Scientist: A tyrosine flanked by arginines marks a strand of our target, a DUF234 domain-containing protein from Actinomycetes.

The target sequence is: MQGLPGAPSREPRFAQAKRGSRVCARPTVAPTIRVVAAELPVSLRPSKERRYRVADPYLRFWLMFLDPHMAEIERMRGDLTLARIQERWTSWRGRAIEPLVRESLARLLPDGQLPAAPAIGGYWTRSNDVEIDLVGADRQPVAKELLFLGSVKWLENSAFDDHDLAALQKHRAALTDRPVPLVAVSRSGVGCSGLQAAYGPDELLGAWRRT

The starting minibinder, 77 residues long, is: MSDDDRVLLAVRDRNGRPRLLIVLDADGRLQAVPLGGVDARINDDFIVNVTDPSDDDLEPTPVEPDLTPAEYLERYA

This is the structural model for those sequences.
Amino acid sequence: MQGLPGAPSREPRFAQAKRGSRVCARPTVAPTIRVVAAELPVSLRPSKERRYRVADPYLRFWLMFLDPHMAEIERMRGDLTLARIQERWTSWRGRAIEPLVRESLARLLPDGQLPAAPAIGGYWTRSNDVEIDLVGADRQPVAKELLFLGSVKWLENSAFDDHDLAALQKHRAALTDRPVPLVAVSRSGVGCSGLQAAYGPDELLGAWRRT
Amino acid sequence: MSDDDRVLLAVRDRNGRPRLLIVLDADGRLQAVPLGGVDARINDDFIVNVTDPSDDDLEPTPVEPDLTPAEYLERYA
């Protein structure tokens, strides 16, 4: 039957895709705070280097690739849009997965290799010459103890290797003199030694099976 | 500032004064518009780094959709 009478809003949500926020007859304003996250670096010392980012990866995808080019899509040139997505996909995906990685680690720790981390954030300097994707700490933004430092490498054809480790070691040295354990989160495995722990897709997915 | 730009977020001090606008431009990139008391720079991938040397508690504030920066400032500054 079909007639399954849906709710009165029968058309797809984007029957008119014009400027990402309008559209149907009664646009609903969502508070902007839910789309932009604010963070401070997690470190042993206070920092005033606040970072704002789009919190929702689907919204970030829309804003980056679709919304600015809607006229192109409407005139049937979606091939140009796809080419831009393909060109930037690896970089976009690497940033998009960071919040999921942090939440997965929060759920799966402690795990025998690392302690529980009440806070998992990032670290960056004003010039961005040092940036660490994952900082596990006893609290944020000003920690008493750093529990681990890590990098995310989310590539299908490339393992986390000695180059990646050397970069993470250099950034650890810029952040602290302490011998904080190093970890990797990698889509395609690890090709180096010296990490305290490594996590891939299976481990990250396993963090969510406890619910 | 272009008429096609849209404010995503206003960061205000505790008196309600906007100190920074985070803007989406017509090319789909974030822009930072410092209005006073903060320094801001764009990072890649929709990240804005902000240095605030003041002691003020800055607070992100929701913005109604489709306001240009000029419309926002006329209404809220």
């Amino acid at each position: 039957m079909q007639g399954l009478p849906g709710a009165p809003s029968r058309e797809p949500r984007f029957a008119q895709a014009k400027r990402g926020s309008r559209v149907c007859a009664r646009p609903t304003v969502a508070p902007t705070i839910r789309v932009v996250a604010a963070e401070l670096p997690v470190s042993l010392r206070p920092s005033k280097e606040r970072r704002y980012r789009v919190a929702d990866p689907y919204l970030r995808f829309w804003l980056m690739f679709l919304d600015p080019h809607m006229a192109e899509i409407e005139r049937m040139r979606g091939d140009l849009t796809l080419a831009r997505i393909q060109e930037r996909w690896t970089s976009w995906r690497g940033r998009a997965i960071e919040p999921l990685v942090r939440e997965s680690l929060a759920r799966l720790l402690p795990d025998g290799q690392l302690p529980a981390a009440p806070a998992i954030g990032g670290y960056w300097t004003r010039s961005n010459d040092v940036e660490i994707d994952l900082v596990g700490a006893d609290r944020q933004p000003v920690a008493k103890e750093l529990l681990f430092l890590g990098s995310v490498k989310w590539l299908e054809n490339s393992a986390f290797d000695d180059h990646d480790l050397a970069a993470l070691q250099k950034h650890r040295a810029a952040l602290t003199d302490r011998p904080v354990p190093l970890v990797a989160v990698s889509r395609s495995g690890v090709g180096c030694s010296g990490l305290q722990a490594a996590y891939g897709p299976d481990e990250l997915l396993g963090a969510w099976r406890r619910t | 500032m272009s008429d096609d730009d849209r404010v995503l977020l206003a960061v205000r001090d505790r008196n309600g004064r906007p100190r920074l606008l985070i803007v989406l431009d017509a090319d789909g990139r974030l822009q930072a518009v410092p209005l006073g008391g903060v320094d801001a720079r764009i990072n890649d991938d929709f990240i804005v780094n902000v240095t605030d040397p003041s002691d003020d508690d800055l607070e992100p504030t929701p913005v109604e959709p489709d306001l240009t920066p000029a419309e926002y400032l006329e209404r809220y500054a």

Colleague: That is target Tyr52, whose strand pairs with the binder's fifth strand. All the structures and binding effects we discuss are computed, not measured.

Scientist: What does p.Val63Asn do? Binder Val63 lies in a loop, with no lasting target contact.

Colleague: Predicted binding is about the same, so the parent sequence stays. Asn63 is just as uninvolved, although binder Arg41 gains a salt bridge to target Glu49.

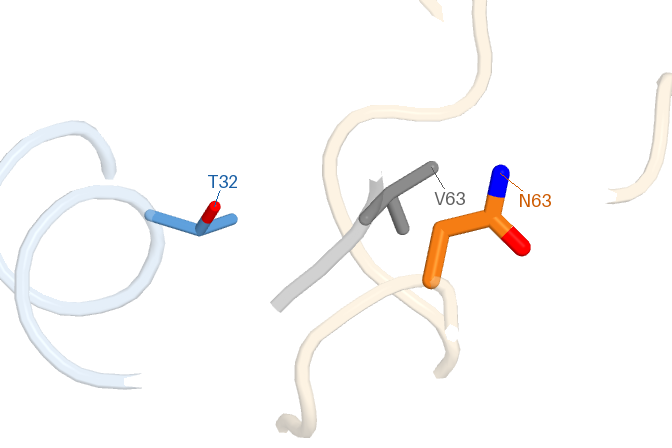
The p.Val63Asn substitution near target Thr32, with the old side chain gray, the new one orange and the target's residues blue. Here and below, any dashes link polar atoms that lie close in one sampled model; the text follows the consensus of the predictions, so the two can differ.

Scientist: And p.Arg41Tyr with p.Asp66Thr? Arg41, on the binder's fourth strand, hydrogen-bonds to the backbone of target Arg126, while loop residue Asp66 has no regular partner.

Colleague: The pair is expected to hurt and is dropped. The binder cannot be placed reliably, so contacts offer no explanation, and either substitution could be responsible.

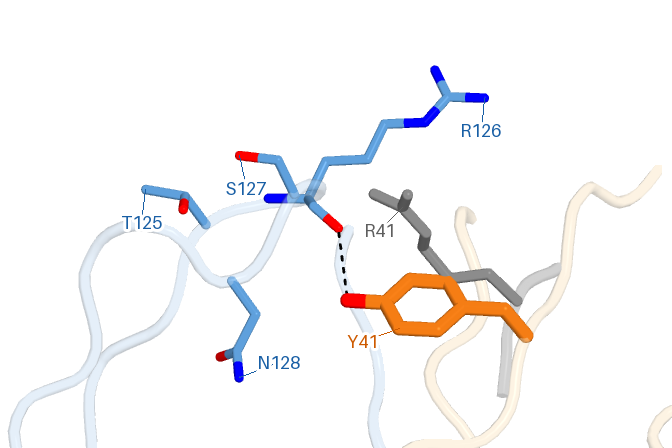
The p.Arg41Tyr substitution beside target Thr125, Arg126, Ser127 and Asn128.

Scientist: What about p.Arg41Gln at that same position, plus p.Asp27Tyr in a binder loop that grazes target Pro68?

Colleague: Binding is predicted to change little, and neither is kept. The binder shifts, but Tyr27 still grazes Pro68 and Gln41 retains the bond to target Arg126, suggesting that this contact needs no positive charge.

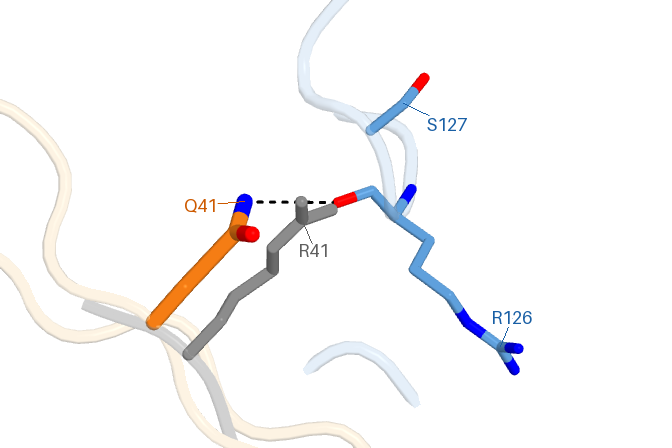
The p.Arg41Gln substitution with target Arg126 and Ser127.

Scientist: Leu8, on the binder's first strand, only brushes target Thr32. How does p.Leu8Gln fare?

Colleague: It is predicted to impair binding, so leucine stays. No dependable complex emerges. So faint a contact hardly explains this; perhaps leucine supports the binder's own fold.

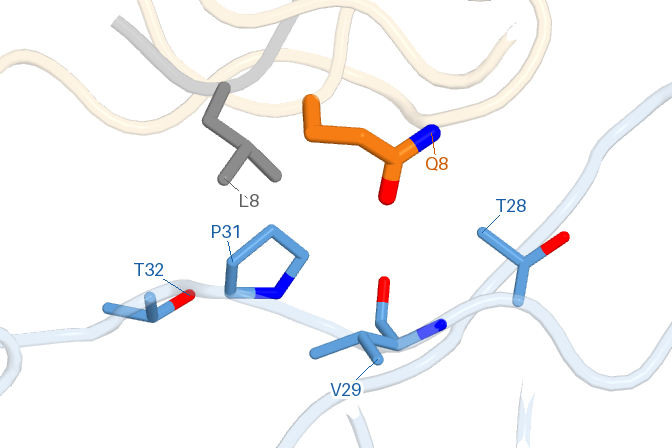
The p.Leu8Gln substitution near target Thr28, Val29, Pro31 and Thr32.

Scientist: Consider p.Val11Tyr with p.Val50Tyr. These binder valines, on the first and fifth strands, rest against target Tyr52, and Val50 also pairs backbones with target Arg50.

Colleague: That design is predicted to bind worse and is set aside. Its placement is uncertain. The added rings may crowd Tyr52, though their effects cannot be separated.

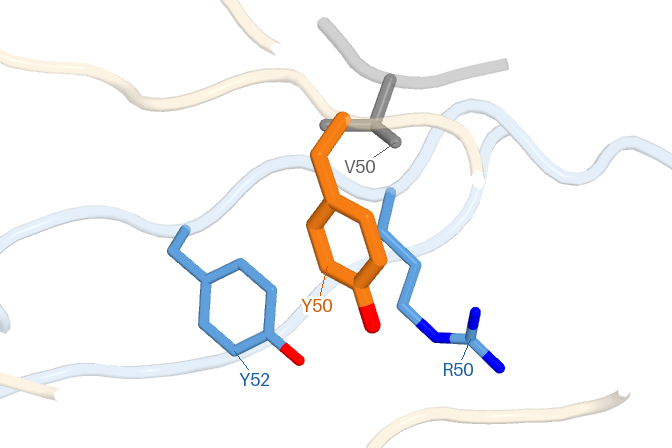
The p.Val50Tyr substitution with target Arg50 and Tyr52.

Scientist: Suppose that position takes p.Val50Arg, alongside p.Pro62Val, where the binder's sixth strand skims target Pro31?

Colleague: Together they are expected to hurt, leaving the parent sequence unchanged. There is no trustworthy arrangement to inspect, but a long, positive side chain plausibly sits poorly near target Lys48 and Arg50.

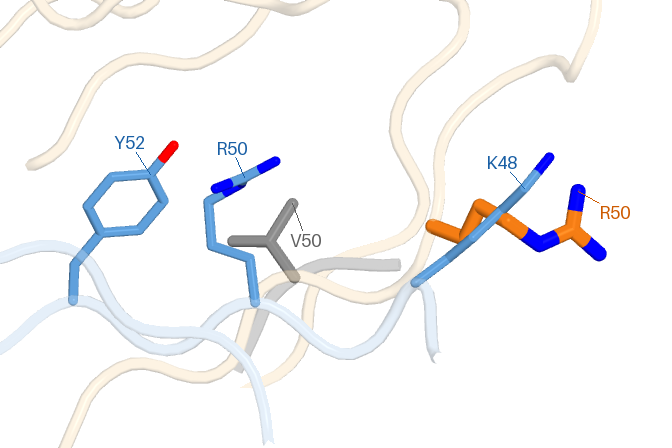
The p.Val50Arg variant laid onto the earlier design's pose, with target Lys48, Arg50 and Tyr52.

Scientist: What of p.Ile47Glu with p.Pro62Leu? Binder Ile47, on the fifth strand, lies against target Arg51, Arg53 and Arg95, and Pro62 has its faint contact with target Pro31.

Colleague: This design is predicted to bind better and becomes the parent sequence. Glu47 keeps the packing and forms salt bridges with those arginines, despite target Glu131 nearby. Leu62 meets target Val35 and Leu59. As the binder shifts, its Leu24 reaches target Pro68 and its Ile22 leaves target Tyr52. Charge pairing is a likely reason, but Leu62 may contribute.

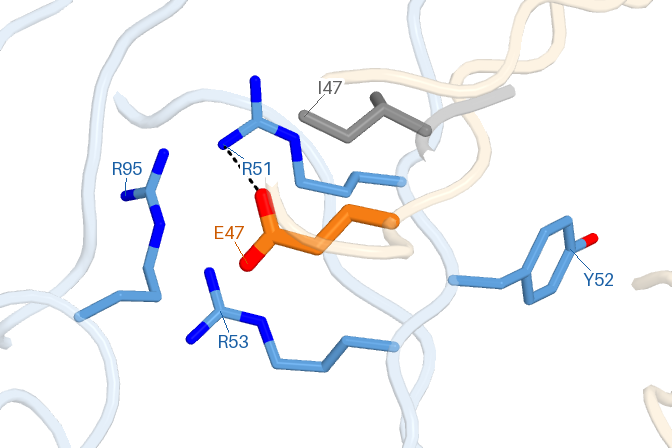
The p.Ile47Glu substitution among target Arg51, Tyr52, Arg53 and Arg95, with the old binder laid onto the new pose.

Scientist: On the same binder strand, take p.Phe46Gly and p.Thr51Ser. Phe46 nestles among target Val54, Arg60, Leu63 and Met64, while Thr51 touches and hydrogen-bonds to target Glu49.

Colleague: They are predicted to impair binding and are discarded. Ser51 preserves the hydrogen bond, but Gly46 holds nothing. The binder moves, bringing its Leu24 and Leu30 onto that patch and breaking Glu47's bridge to target Arg53. Losing the ring probably matters most, though that is not isolated.

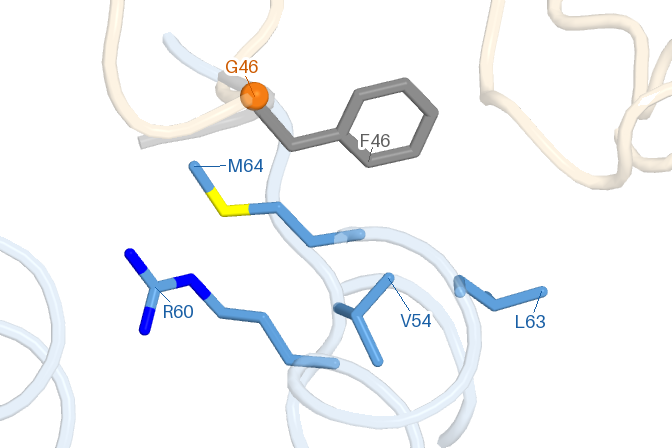
The p.Phe46Gly substitution with target Val54, Arg60, Leu63 and Met64.

Scientist: How about p.Asn43Trp with p.Val50Gln? Binder Asn43, on the fourth strand, now lightly touches target Arg51, Arg95 and Asn128; Val50 still engages target Arg50 and Tyr52.

Colleague: The design is predicted to bind far worse, so neither carries forward. No clear binding mode appears. Polar glutamine may suit the tyrosine ring poorly, and the bulky tryptophan could add to the cost.

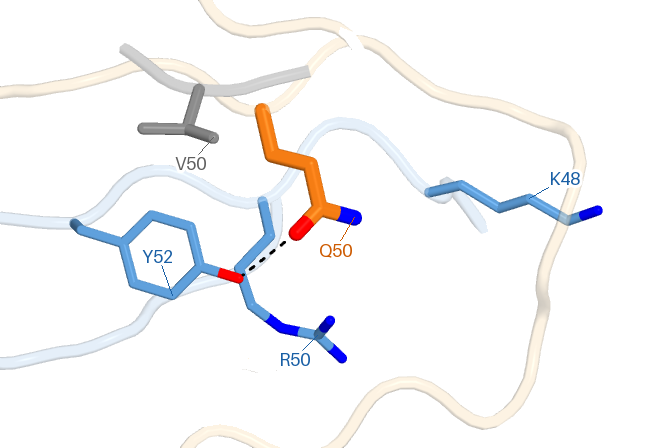
The p.Val50Gln substitution beside target Lys48, Arg50 and Tyr52.

Scientist: And p.Val50Trp alone, replacing that valine against target Tyr52?

Colleague: It is expected to hurt greatly, and valine remains. Again the binder finds no reliable position. With tyrosine, arginine and glutamine also appearing here in poorer designs, I infer a preference for a compact, nonpolar side chain that favors strands.

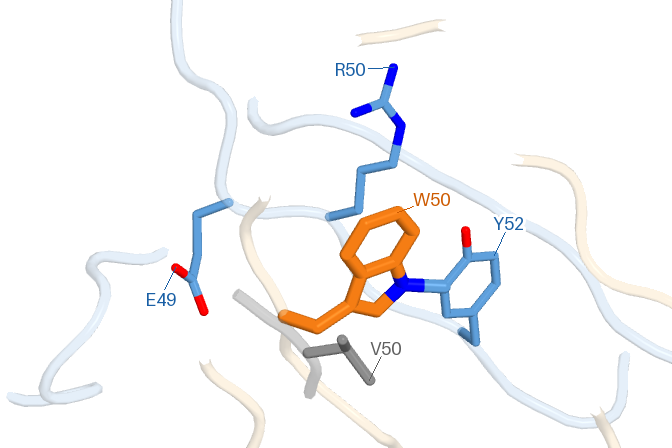
The p.Val50Trp substitution with target Glu49, Arg50 and Tyr52.

Scientist: Binder Ser54 sits in a loop without a persistent target contact. What happens with p.Ser54Asp?

Colleague: It is expected to help, and it joins the parent sequence. Asp54 has no steady partner either, but binder Asp52 gains a backbone-to-backbone hydrogen bond with target Lys48. The effect may be indirect, through loop shape or general attraction to this basic surface.

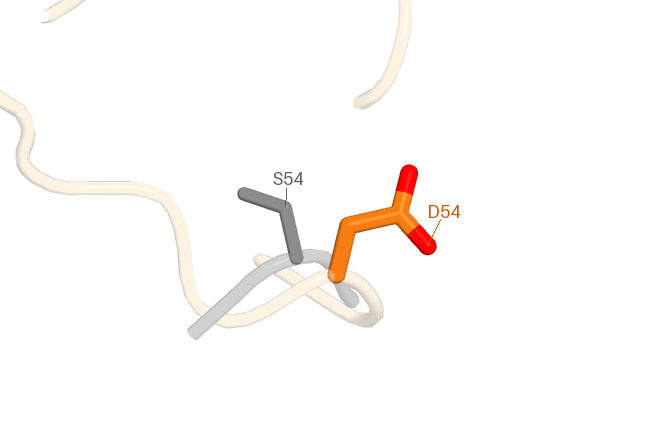
The p.Ser54Asp substitution, with no target residue close enough to draw.

Scientist: Next door, binder Asp55 just reaches target Lys48 and Arg50. What does p.Asp55Gly do?

Colleague: Glycine is predicted to impair binding, so aspartate stays. Gly55 makes no lasting contact, and the binder shifts. Lost negative charge or a floppier loop could account for it.

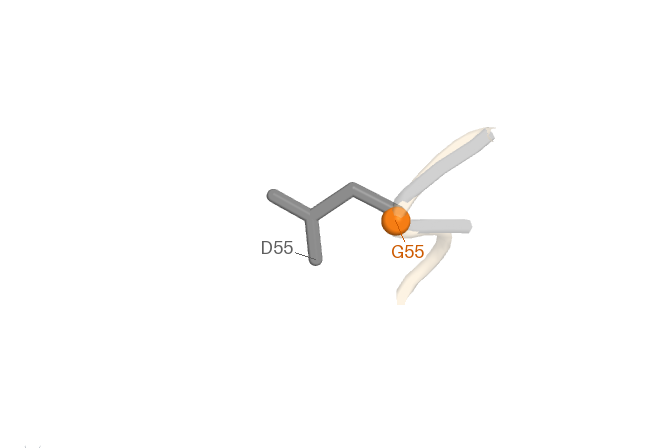
The p.Asp55Gly substitution, with the old binder laid onto the new pose and no target residue near enough to draw.

Scientist: What about p.Asp44Trp? That binder loop residue currently hydrogen-bonds through its backbone to target Arg88.

Colleague: Predicted binding stays roughly level, and the parent sequence stands. Trp44 lies against target Met64, Arg88, Ser91 and Trp92. However, the repositioned binder loses Asp45's hydrogen bond to target Ser91 and Phe46's contact with Met64, so gains and losses may cancel.

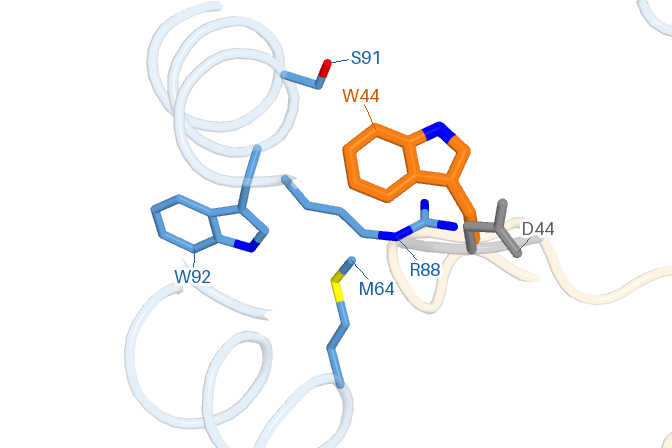
The p.Asp44Trp substitution with target Met64, Arg88, Ser91 and Trp92, the old binder laid onto the new pose.

Scientist: Take p.Gly28Leu with p.Val48Gln. Gly28, on the binder's third strand, brushes target Pro68 and His69, and Val48, on the fifth, pairs backbones with target Tyr52.

Colleague: This design is predicted to bind much worse and is dropped. Gln48 keeps the backbone bond, while Leu28 finds no stable contact. The binder resettles, gaining packing on target Val36 and Tyr52 but losing contacts with Arg60, Pro68 and Arg88. Either substitution might distort the binder's sheet.

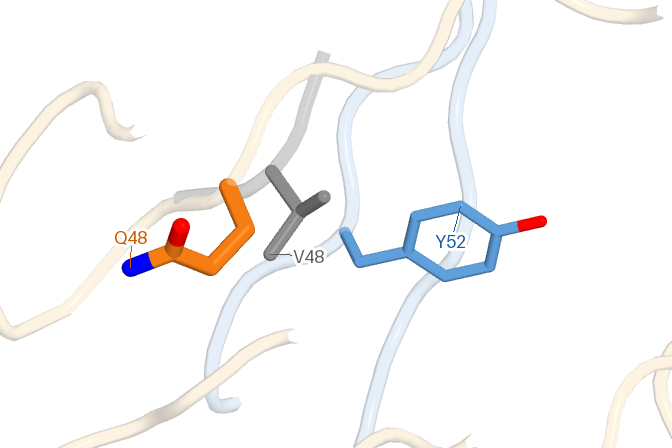
The p.Val48Gln substitution beside target Tyr52.

Scientist: And p.Arg41His with p.Glu47Asp? Binder Arg41 now only skims target Arg126 and Ser127, while Glu47 bridges the arginine cluster.

Colleague: Little change in binding is expected, and neither is adopted. His41 leans on both loop residues and bonds to Ser127's backbone. Asp47 keeps the salt bridges, though not the packing against target Arg53. Among other shifts, binder Asn49 gains bonds to the target backbone, and Phe46 leaves target Val54. A shorter acid seems tolerable, at least in this pairing.

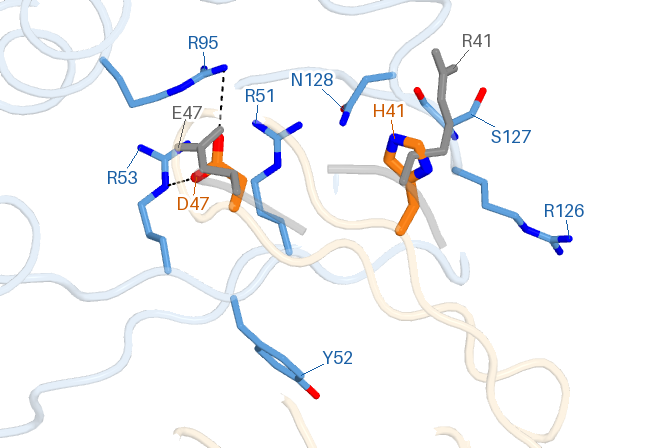
The p.Glu47Asp and p.Arg41His substitutions with target residues including Arg51, Arg53, Arg95, Arg126 and Ser127.

Scientist: What follows from p.Arg41Asn with p.Ile42Thr? Binder Arg41 has those same glancing contacts, and its neighbor Ile42 has none that persist.

Colleague: The pair is predicted to improve binding and enters the parent sequence. Asn41 fits against target Arg126 and Ser127 and bonds to Arg126's backbone, while Thr42 grazes target Asn128. Binder Leu8 and Leu24 settle onto target Leu63, though contacts with target Val36, Lys48 and Arg60 are lost. A short, neutral amide may suit this loop, but the credit cannot be divided.

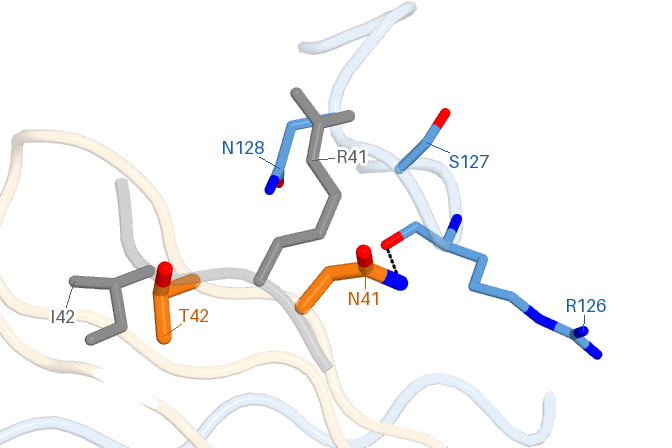
The p.Arg41Asn and p.Ile42Thr substitutions beside target Arg126, Ser127 and Asn128.

Scientist: How does p.Glu47Thr fare, where binder Glu47 pairs with target Arg51, Arg53 and Arg95?

Colleague: It is predicted to impair binding severely, so glutamate stays. Thr47 only touches Arg51, and the binder shifts, with its Asp44 now bridging to Arg95. Since aspartate seems tolerated and isoleucine belongs to a poorer design, negative charge is probably what counts here.

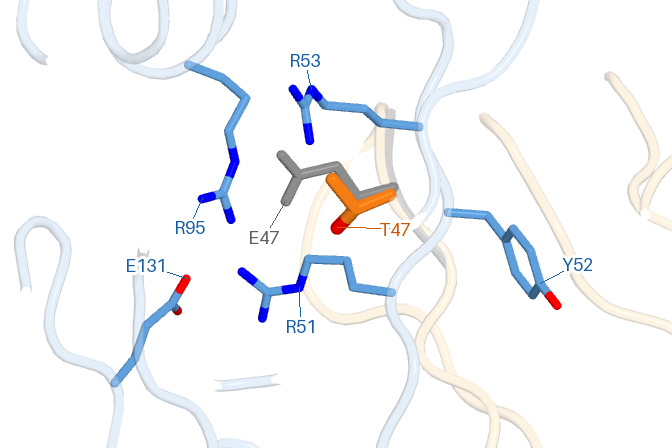
The p.Glu47Thr substitution with target Arg51, Tyr52, Arg53, Arg95 and Glu131.

Scientist: Which design comes out best overall?

Colleague: The one carrying p.Arg41Asn, p.Ile42Thr, p.Ile47Glu, p.Ser54Asp and p.Pro62Leu. It is predicted to bind far better than the start, with a confidently modelled interface.

Its sequence is: MSDDDRVLLAVRDRNGRPRLLIVLDADGRLQAVPLGGVDANTNDDFEVNVTDPDDDDLEPTLVEPDLTPAEYLERYA

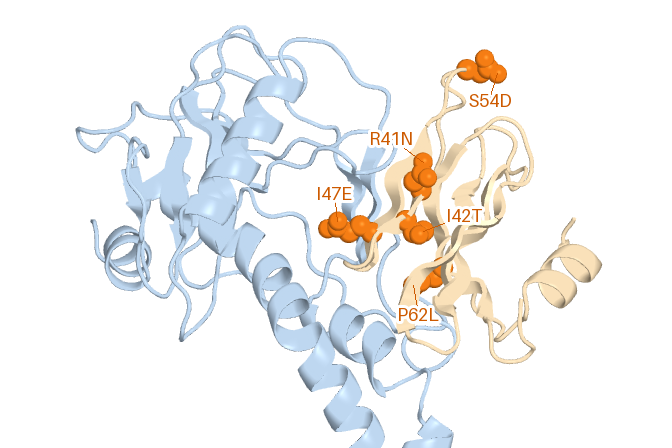
The whole final complex, with the target pale blue, the binder pale orange and side chains that differ from the start as orange spheres.

Scientist: So what does this target want from a binder?

Colleague: The predictions favor a strand whose positions 48 and 50 pair backbones with target Tyr52 and Arg50, with valine at both. They favor an acid at binder position 47, facing target Arg51, Arg53 and Arg95, and a large hydrophobic side chain at 46, covering the patch around target Leu63. More tentatively, they favor a small polar residue at binder position 41, beside target Arg126, and aspartates at 54 and 55. They argue against glycine at 46 or 55, removing the charge at 47, and anything bulky or polar at 50.